The binder covered a largely helical surface of a bacterial response regulatory domain-containing protein. Leucine, methionine and tyrosine side chains formed a nonpolar strip along one helix, with acidic residues clustered near one end. All structures and binding effects described here were computed and, however plausible, remain unmeasured predictions.

Target sequence: MKRIIILNEDLETQMRMYLALSTRYKVEIAEDEAMLMRMIRRKKPRLIFLDGEYSGYAREGKSITKTVRKIKKKYNELHVIAVLNSHANKETNSDHVLYHPVNEKDVRDAVQSLLELSPLTF

Starting binder, a minibinder of 64 residues: MRELLKEVIAEAEAGDPIARKAVLLAWRSYRPQGERPEYREVFRDFLPEVLEIAGEVEEEEAEN

Structure prediction before any mutation:
Amino acid sequence: MKRIIILNEDLETQMRMYLALSTRYKVEIAEDEAMLMRMIRRKKPRLIFLDGEYSGYAREGKSITKTVRKIKKKYNELHVIAVLNSHANKETNSDHVLYHPVNEKDVRDAVQSLLELSPLTF
Amino acid sequence: MRELLKEVIAEAEAGDPIARKAVLLAWRSYRPQGERPEYREVFRDFLPEVLEIAGEVEEEEAEN
């Protein structure tokens, strides 16, 4: 099974995403950025979710956009989905964006579009 | 959250293997955050069920 890692600190979101994806994917939760980076290096996931509300972004000079850029520079084939609080136009370097509150269908569809389907599928 | 945990516990008690692992996930994620009021109240109502299911799943993982 293809491996997915989720960086998220909210228990309800973790559970919803785990339940949505675990029938087809090996899903793991990273509790912080350091754990996420270790898991990426060691487990070589095909896709990760980055939550825009991750508390580590509160520091100056850290943001989800910079984190995506860092990850993509080092792991250019790794798919990244950002999960954001607002539909405001927000540029990230991620492959797909979802918005809180997430639902199971949107989570499954986003992953399927990146891992299982042609990029040109409508 | 209360409704989601209740539903997952019911599915785990019925034997669904994904729900059983979701209860273990919830327990492991709750422990570091256990002093948060919103999680404490939810888990207090279901703690016996959560502990029983999580314990069973951990034992199964250790045996395999």
């Amino acid at each position: 099974m293809k491996r997915i890692i989720i960086l998220n600190e909210d228990l309800e979101t973790q559970m919803r995403m785990y339940l949505a994806l675990s029938t087809r994917y090996k899903v793991e939760i990273a509790e912080d950025e350091a754990m996420l980076m270790r898991m990426i290096r060691r487990k070589k996931p095909r896709l990760i979710f980055l939550d825009g509300e991750y508390s580590g972004y509160a520091r100056e000079g850290k943001s989800i956009t910079k984190t995506v850029r860092k990850i993509k520079k080092k792991y250019n084939e790794l798919h990244v989905i950002a999960v954001l609080n607002s539909h405001a136009n927000k540029e990230t370097n991620s492959d797909h964006v979802l918005y809180h509150p997430v639902n199971e269908k949107d989570v499954r569809d986003a992953v399927q579009s990146l891992l299982e389907l042609s990029p040109l599928t409508f | 959250m209360r409704e989601l945990l209740k539903e997952v516990i019911a599915e785990a008690e019925a034997g669904d293997p994904i729900a059983r692992k979701a209860v273990l996930l919830a327990w492991r994620s709750y422990r570091p955050q256990g002093e948060r009021p919103e999680y404490r109240e939810v888990f207090r109502d279901f703690l016996p069920e959560v502990l029983e299911i999580a314990g069973e799943v951990e034992e199964e993982e250790a045996e395999n």

In the starting model, the binder's first helix and the Met1 preceding it lay against target Leu11, Glu12, Met15 and Arg16. Its second helix ran past target Gln14, Met15, Tyr18, Leu19, Ser22, Thr23 and Ile29, while its third reached target Asp10 and Leu11. Each design was made from, and compared with, the best one so far, called the reference. All edits refer to the binder.

## Design 1: E63A

E63A left predicted binding essentially unchanged. Position 63 lay at the far end of the third helix, where neither glutamate nor alanine made lasting contact with the target. The starting binder remained the reference.

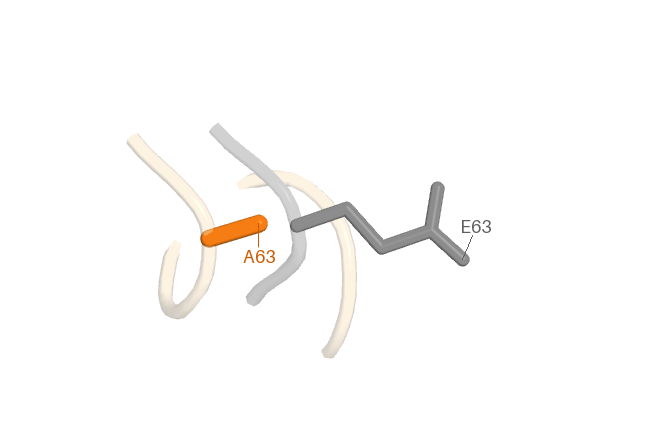
The E63A site, with no target residue near enough to draw; close-ups show old side chains in gray, new ones in orange and target residues in blue. Each close-up shows one of several predicted models, with close polar atoms joined by dashes; some don't hold up in repeat predictions, and the text doesn't count them.

## Design 2: P32A

With P32A, predicted binding was much stronger. Pro32, in the second helix, had made no stable contact, whereas Ala32 rested against target Glu31. Binder Ser29 also gained a hydrogen bond to Glu31, and binder Arg36 gained one to the backbone of target Glu9.

Proline lacks the amide hydrogen needed for regular helical bonding, while alanine suits a helix well. The edit may therefore have let this segment settle against the acidic edge of the site. This design became the reference.

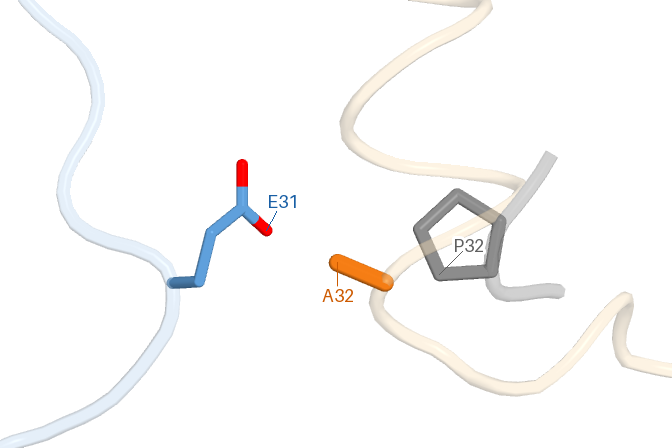
P32A beside target Glu31.

## Design 3: V8M

V8M was expected to reduce affinity sharply. Val8, in the first helix, had packed against target Met15, and methionine kept that contact while also reaching target Leu19. The extra reach brought no benefit, perhaps because a long, flexible side chain fitted poorly where a compact one had sufficed. Valine was retained.

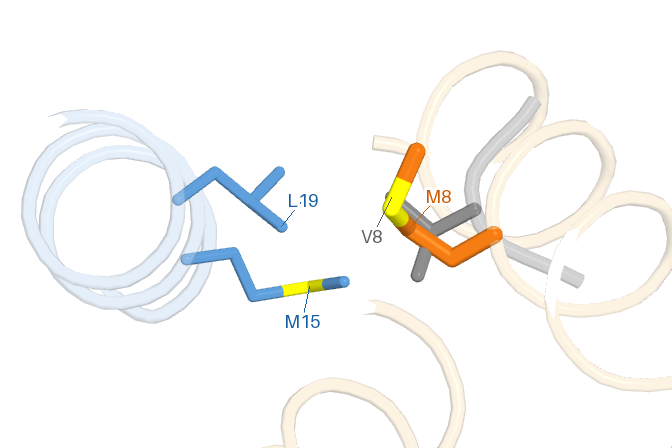
V8M with target Met15 and Leu19.

## Design 4: E59A/E63A

Predicted binding was stronger with E59A/E63A. Both positions lay in the third helix and had no persistent target contact before or after, although binder Gln33 now packed against target Leu11.

Removing negative charge might have eased repulsion from the acidic part of the site, but the contacts offered no direct explanation. E63A alone had been neutral in the starting binder and E59A was never tested alone, so the gain belonged to the pair. Both edits entered the reference.

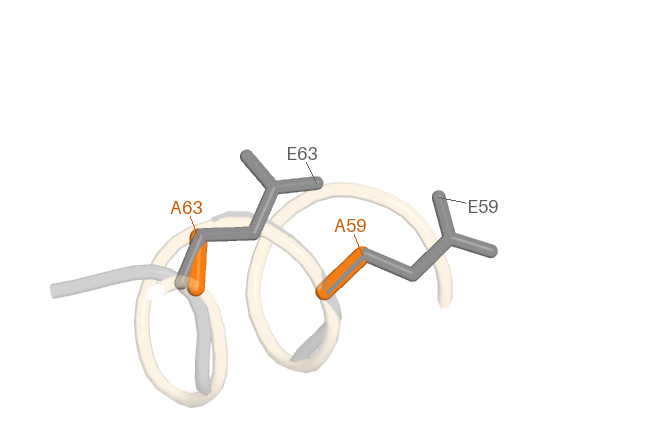
The E59A/E63A sites, with no target residue close enough to be drawn.

## Design 5: A54S

A54S made no appreciable difference to predicted binding. Neither alanine nor serine engaged the target from this position in the third helix, and the added hydroxyl was apparently tolerated. The edit was not carried forward.

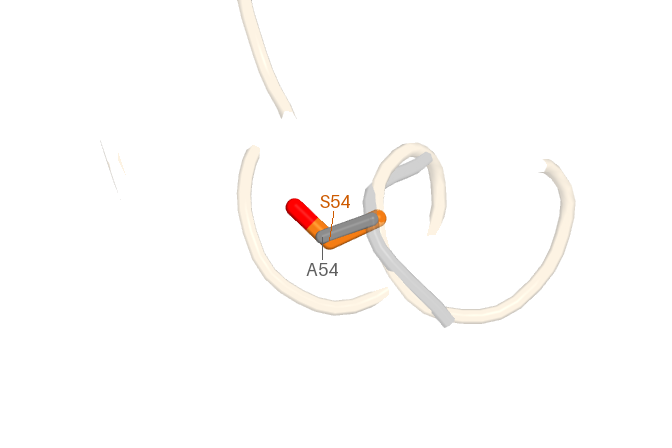
The A54S site, with no target residue within drawing range.

## Design 6: L4M/F43Q

For L4M/F43Q, predicted binding was far weaker. Leu4, in the first helix, had packed against target Glu12, Met15 and Arg16, and Phe43, in the third, against target Leu11. The variant could not be placed reliably on the target, leaving its contacts unknown.

Methionine is more flexible than leucine, and glutamine replaces an aromatic face with a polar amide. Either could have loosened the nonpolar packing, and their effects could not be separated. Both were discarded.

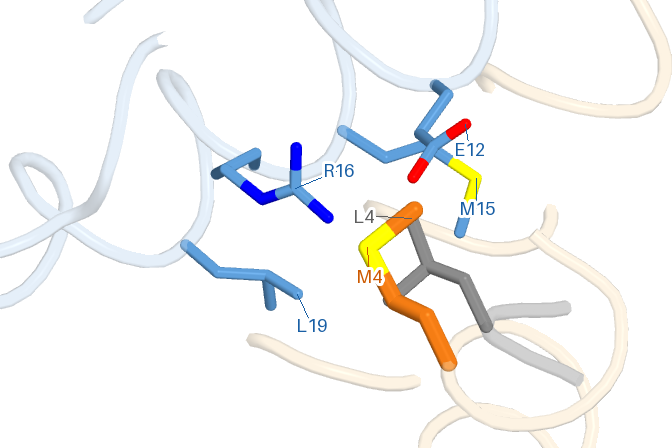
L4M, from L4M/F43Q, with target Glu12, Met15, Arg16 and Leu19.

## Design 7: A32G

A32G was expected to reduce affinity. Without its methyl group, position 32 no longer packed against target Glu31. Binder Gln33 also lost contact with target Leu11, and binder Arg36 and Tyr39 lost their hydrogen bonds to the backbone of target Glu9 and Leu11, respectively.

Glycine, like proline, is a poor helix former. That both fared worse than alanine suggested that this position helped hold the neighbouring residues in place. Ala32 stayed.

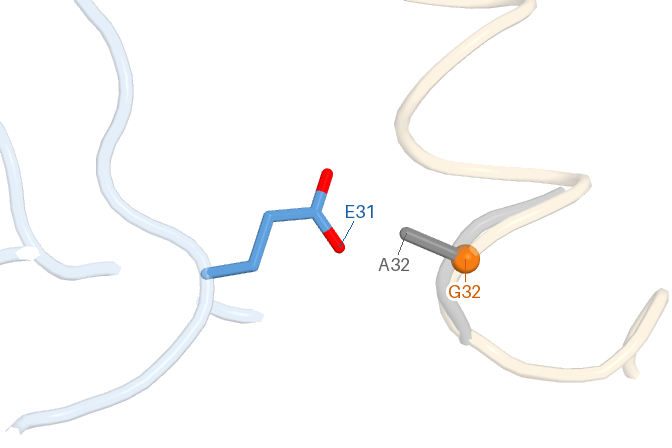
A32G next to target Glu31.

## Design 8: I18W/R36Y

The pair I18W/R36Y made predicted binding much weaker. Ile18, in the second helix, had nestled against target Tyr18, Ser22 and Thr23, while Arg36, in a loop, had donated a hydrogen bond to the backbone of target Glu9. No dependable binding arrangement emerged for the variant.

Tryptophan may have been too bulky, and tyrosine lacks arginine's charge and flexible reach, but this design could not apportion the loss. The reference was unchanged.

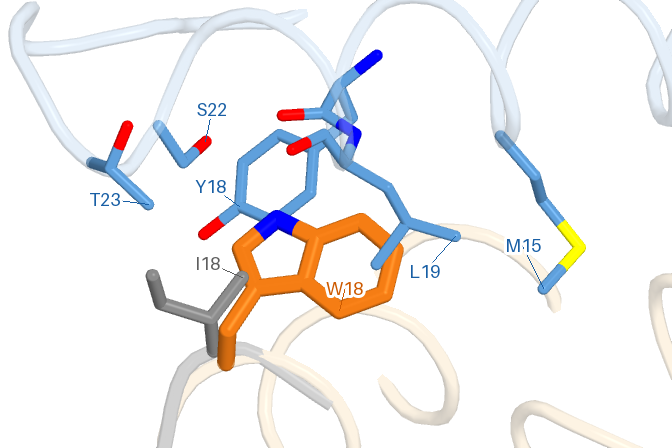
I18W, from I18W/R36Y, laid onto the reference pose with target Met15, Tyr18, Leu19, Ser22 and Thr23.

## Design 9: I18S

I18S was expected to reduce affinity greatly. Serine formed a hydrogen bond to target Ser22 but gave up isoleucine's packing against target Tyr18, Ser22 and Thr23. Binder Gln33 also lost contact with target Leu11. A polar bond that competes with water was probably poor compensation for the buried nonpolar surface, and Ile18 was kept.

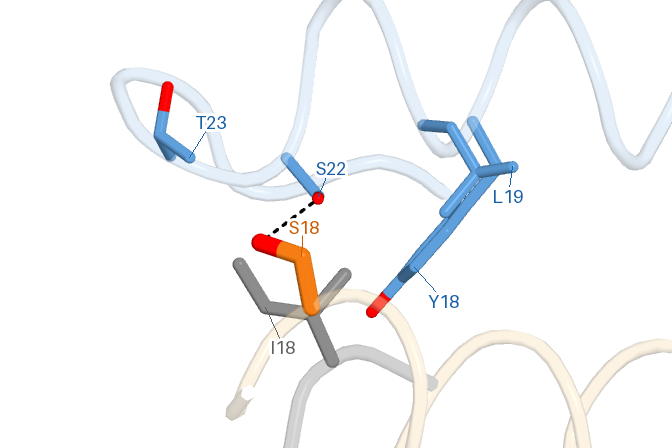
I18S among target Tyr18, Leu19, Ser22 and Thr23.

## Design 10: Y39D

Y39D was expected to enhance affinity. Tyr39, in the third helix, had hydrogen-bonded to target Asp10 and the backbone of target Leu11, and had packed against Leu11. Aspartate kept only the packing. Elsewhere, binder Ile18 gained contact with target Leu19, and binder Gln33 lost its contact with Leu11.

These changes did not readily explain the gain, particularly as the edit put a negative charge near acidic target residues. The smaller side chain may have allowed the binder to seat differently. This design became the reference.

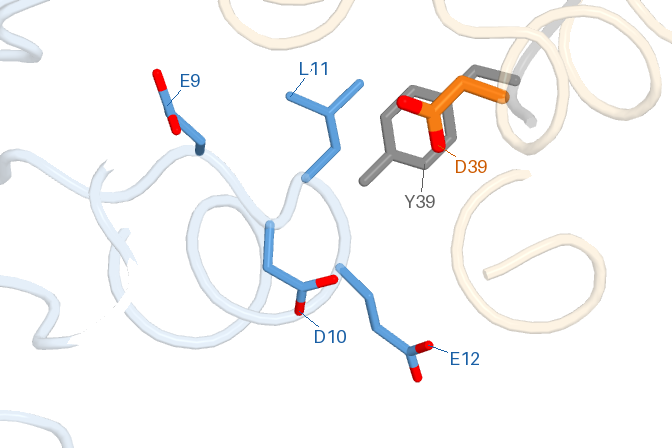
Y39D near target Glu9, Asp10, Leu11 and Glu12.

## Design 11: L4E/I18Y

Predicted binding became far weaker with L4E/I18Y, and the model gave no trustworthy placement. In the reference, Leu4 had lain against target Glu12, Met15 and Arg16, and Ile18 against target Tyr18, Leu19, Ser22 and Thr23. A charge at the first site or a rigid ring at the second could have disrupted packing, though neither edit was isolated. Neither was adopted.

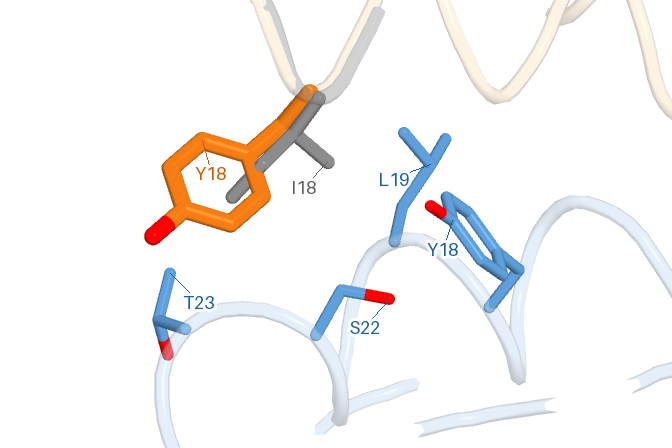
I18Y, from L4E/I18Y, superimposed on the reference pose with target Tyr18, Leu19, Ser22 and Thr23.

## Design 12: Q33R

Q33R led to much weaker predicted binding. Gln33, in the second helix, had packed against target Glu9 and hydrogen-bonded to its backbone. Arginine kept the packing, moved its hydrogen bond to the backbone of target Asn8, and formed salt bridges with target Glu9 and Glu31.

Farther along the interface, however, binder Ile18 lost target Leu19 and binder Leu25 lost target Ile29. Accommodating the longer side chain may have shifted the helix, trading nonpolar packing for exposed charge pairs. Glutamine was retained.

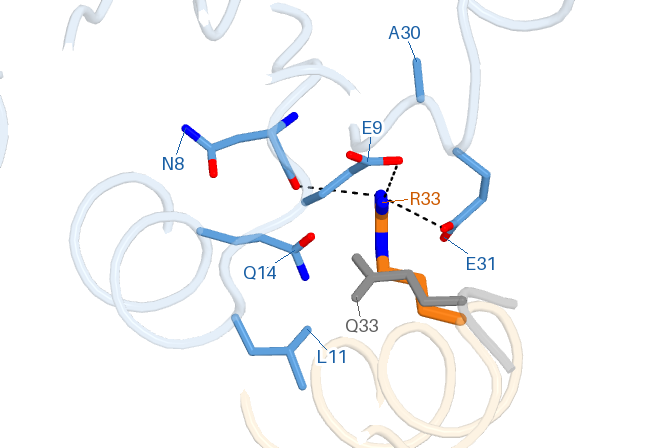
Q33R with target Asn8, Glu9, Leu11, Gln14, Ala30 and Glu31.

## Design 13: L4R

L4R was expected to reduce affinity substantially. Arginine still packed against target Glu12 and Met15, but brought a positive charge close to target Arg16, which leucine had simply rested on. Binder Ile18 lost target Leu19, and binder Ser29 lost its hydrogen bond to target Glu31.

Repulsion plausibly contributed here. Since the designs containing methionine or glutamate had also fared poorly, albeit with second edits, leucine's nonpolar shape may have mattered as well. Leu4 stayed.

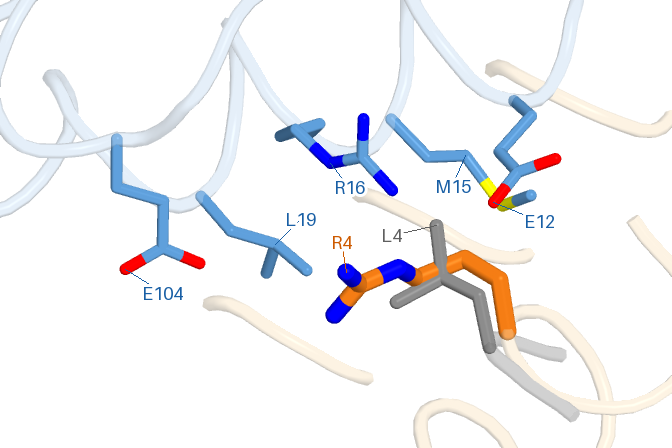
L4R with target Glu12, Met15, Arg16, Leu19 and Glu104.

## Design 14: L5T

With L5T, predicted binding was far weaker. Both leucine and threonine only grazed target Met15 from the first helix, yet the surrounding contacts changed. Binder Met1 lost its packing against target Leu11 and Glu12 and its backbone hydrogen bond to Glu12. Binder Arg2 instead formed a salt bridge with Glu12, and binder Val42 met Leu11 and Glu12.

Leu5 thus seemed to act indirectly, perhaps by bracing the first helix within the binder's fold. The edit was dropped.

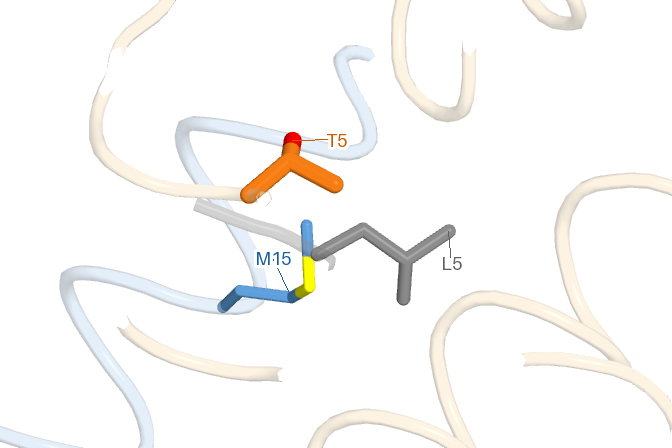
L5T beside target Met15.

## Design 15: R31K

Predicted binding was about the same after R31K. Neither side chain made regular contact with the target from this position in the second helix, and the positive charge was conserved. Binder Ile18 lost contact with target Leu19, suggesting that this contact alone was not decisive. The reference kept Arg31.

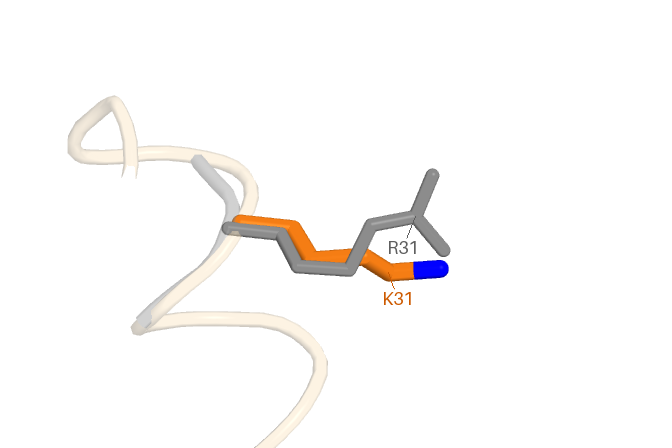
The R31K site, with no target residue near enough to show.

## Design 16: L25V/A32K

L25V/A32K gave weaker predicted binding. In the second helix, Leu25 had spanned target Tyr18 and Ile29, whereas the shorter valine reached only Tyr18. Lys32 packed against target Glu31, as alanine had, without forming a salt bridge. Binder Ile18 lost target Tyr18 and Leu19, and binder Gln33 no longer packed against target Glu9.

Either the reduced reach at position 25 or the added bulk at 32 could have unsettled the helix. Neither edit was kept.

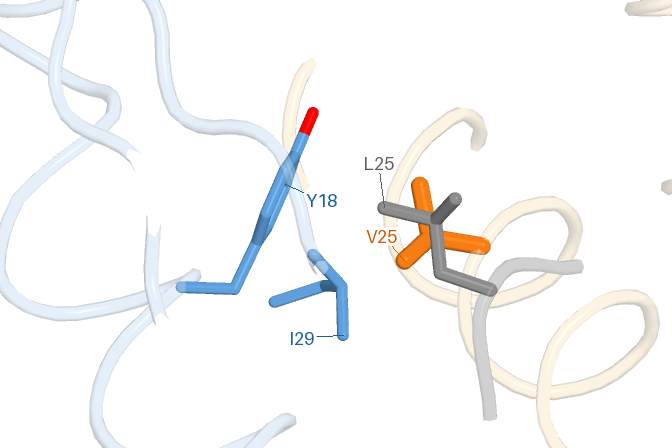
L25V, from L25V/A32K, with target Tyr18 and Ile29.

## Design 17: L5E

L5E was expected to reduce affinity severely. Leucine had only brushed target Met15, yet the glutamate variant had no well-defined position on the target. Together with the threonine result, this suggested that position 5 needed a sizeable nonpolar side chain to support the first helix. Leucine was retained.

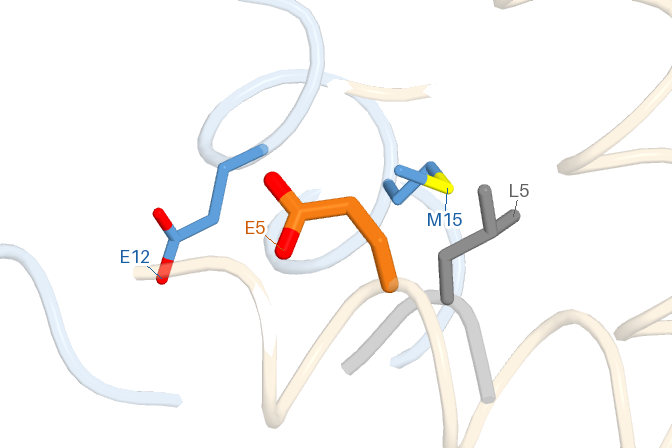
L5E near target Glu12 and Met15.

## Design 18: R36I

R36I made predicted binding much weaker, leaving the binder's placement uncertain. Arg36 had reached from its loop to hydrogen-bond with the backbone of target Glu9, a bond that an isoleucine side chain cannot form. As the design containing tyrosine here had also fared poorly, a long, positively charged donor probably suited this acidic edge. The edit was not adopted.

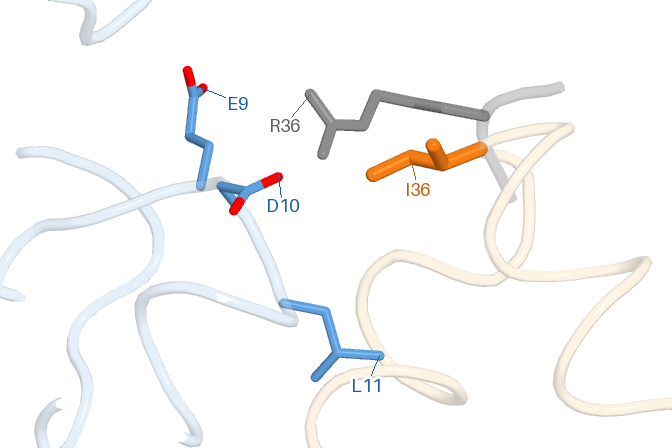
R36I with target Glu9, Asp10 and Leu11.

## The resulting binder

The best design overall was Design 10, which carried P32A/Y39D/E59A/E63A. Its predicted binding was much stronger than that of the starting binder, and its interface was modelled with confidence.

Final sequence: MRELLKEVIAEAEAGDPIARKAVLLAWRSYRAQGERPEDREVFRDFLPEVLEIAGEVEAEEAAN

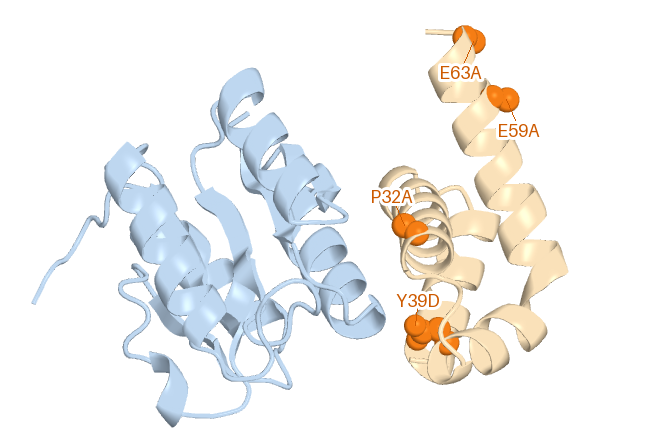
The final complex, with the target in pale blue, the binder in pale orange and side chains that differ from the start as orange spheres.

## What the predictions favored

Along the target's nonpolar strip, the predictions favored aliphatic side chains of the existing size: binder Leu4 against target Met15 and Arg16, Val8 against Met15, and Ile18 between target Tyr18 and Thr23. Binder Leu5 was strongly preferred despite its marginal contact. Binder Leu25, on target Tyr18 and Ile29, and Phe43, on target Leu11, also appeared worth keeping, although each was changed only alongside another edit.

At the acidic edge, the models favored a small, helix-forming alanine at binder position 32 and hydrogen-bond donors around it, with Ser29 reaching target Gln14 and Glu31, and Gln33 and Arg36 reaching the backbone of target Glu9. Aspartate was preferred to tyrosine at binder position 39, and the alanine pair to glutamates at 59 and 63, for reasons that remained unclear.

The predictions argued against proline or glycine at binder position 32, arginine at 4 or 33, methionine at 8, isoleucine at 36, and the polar replacements tried at 5 and 18. New salt bridges or hydrogen bonds did not improve predicted binding when they came at the expense of packing on the target's nonpolar strip.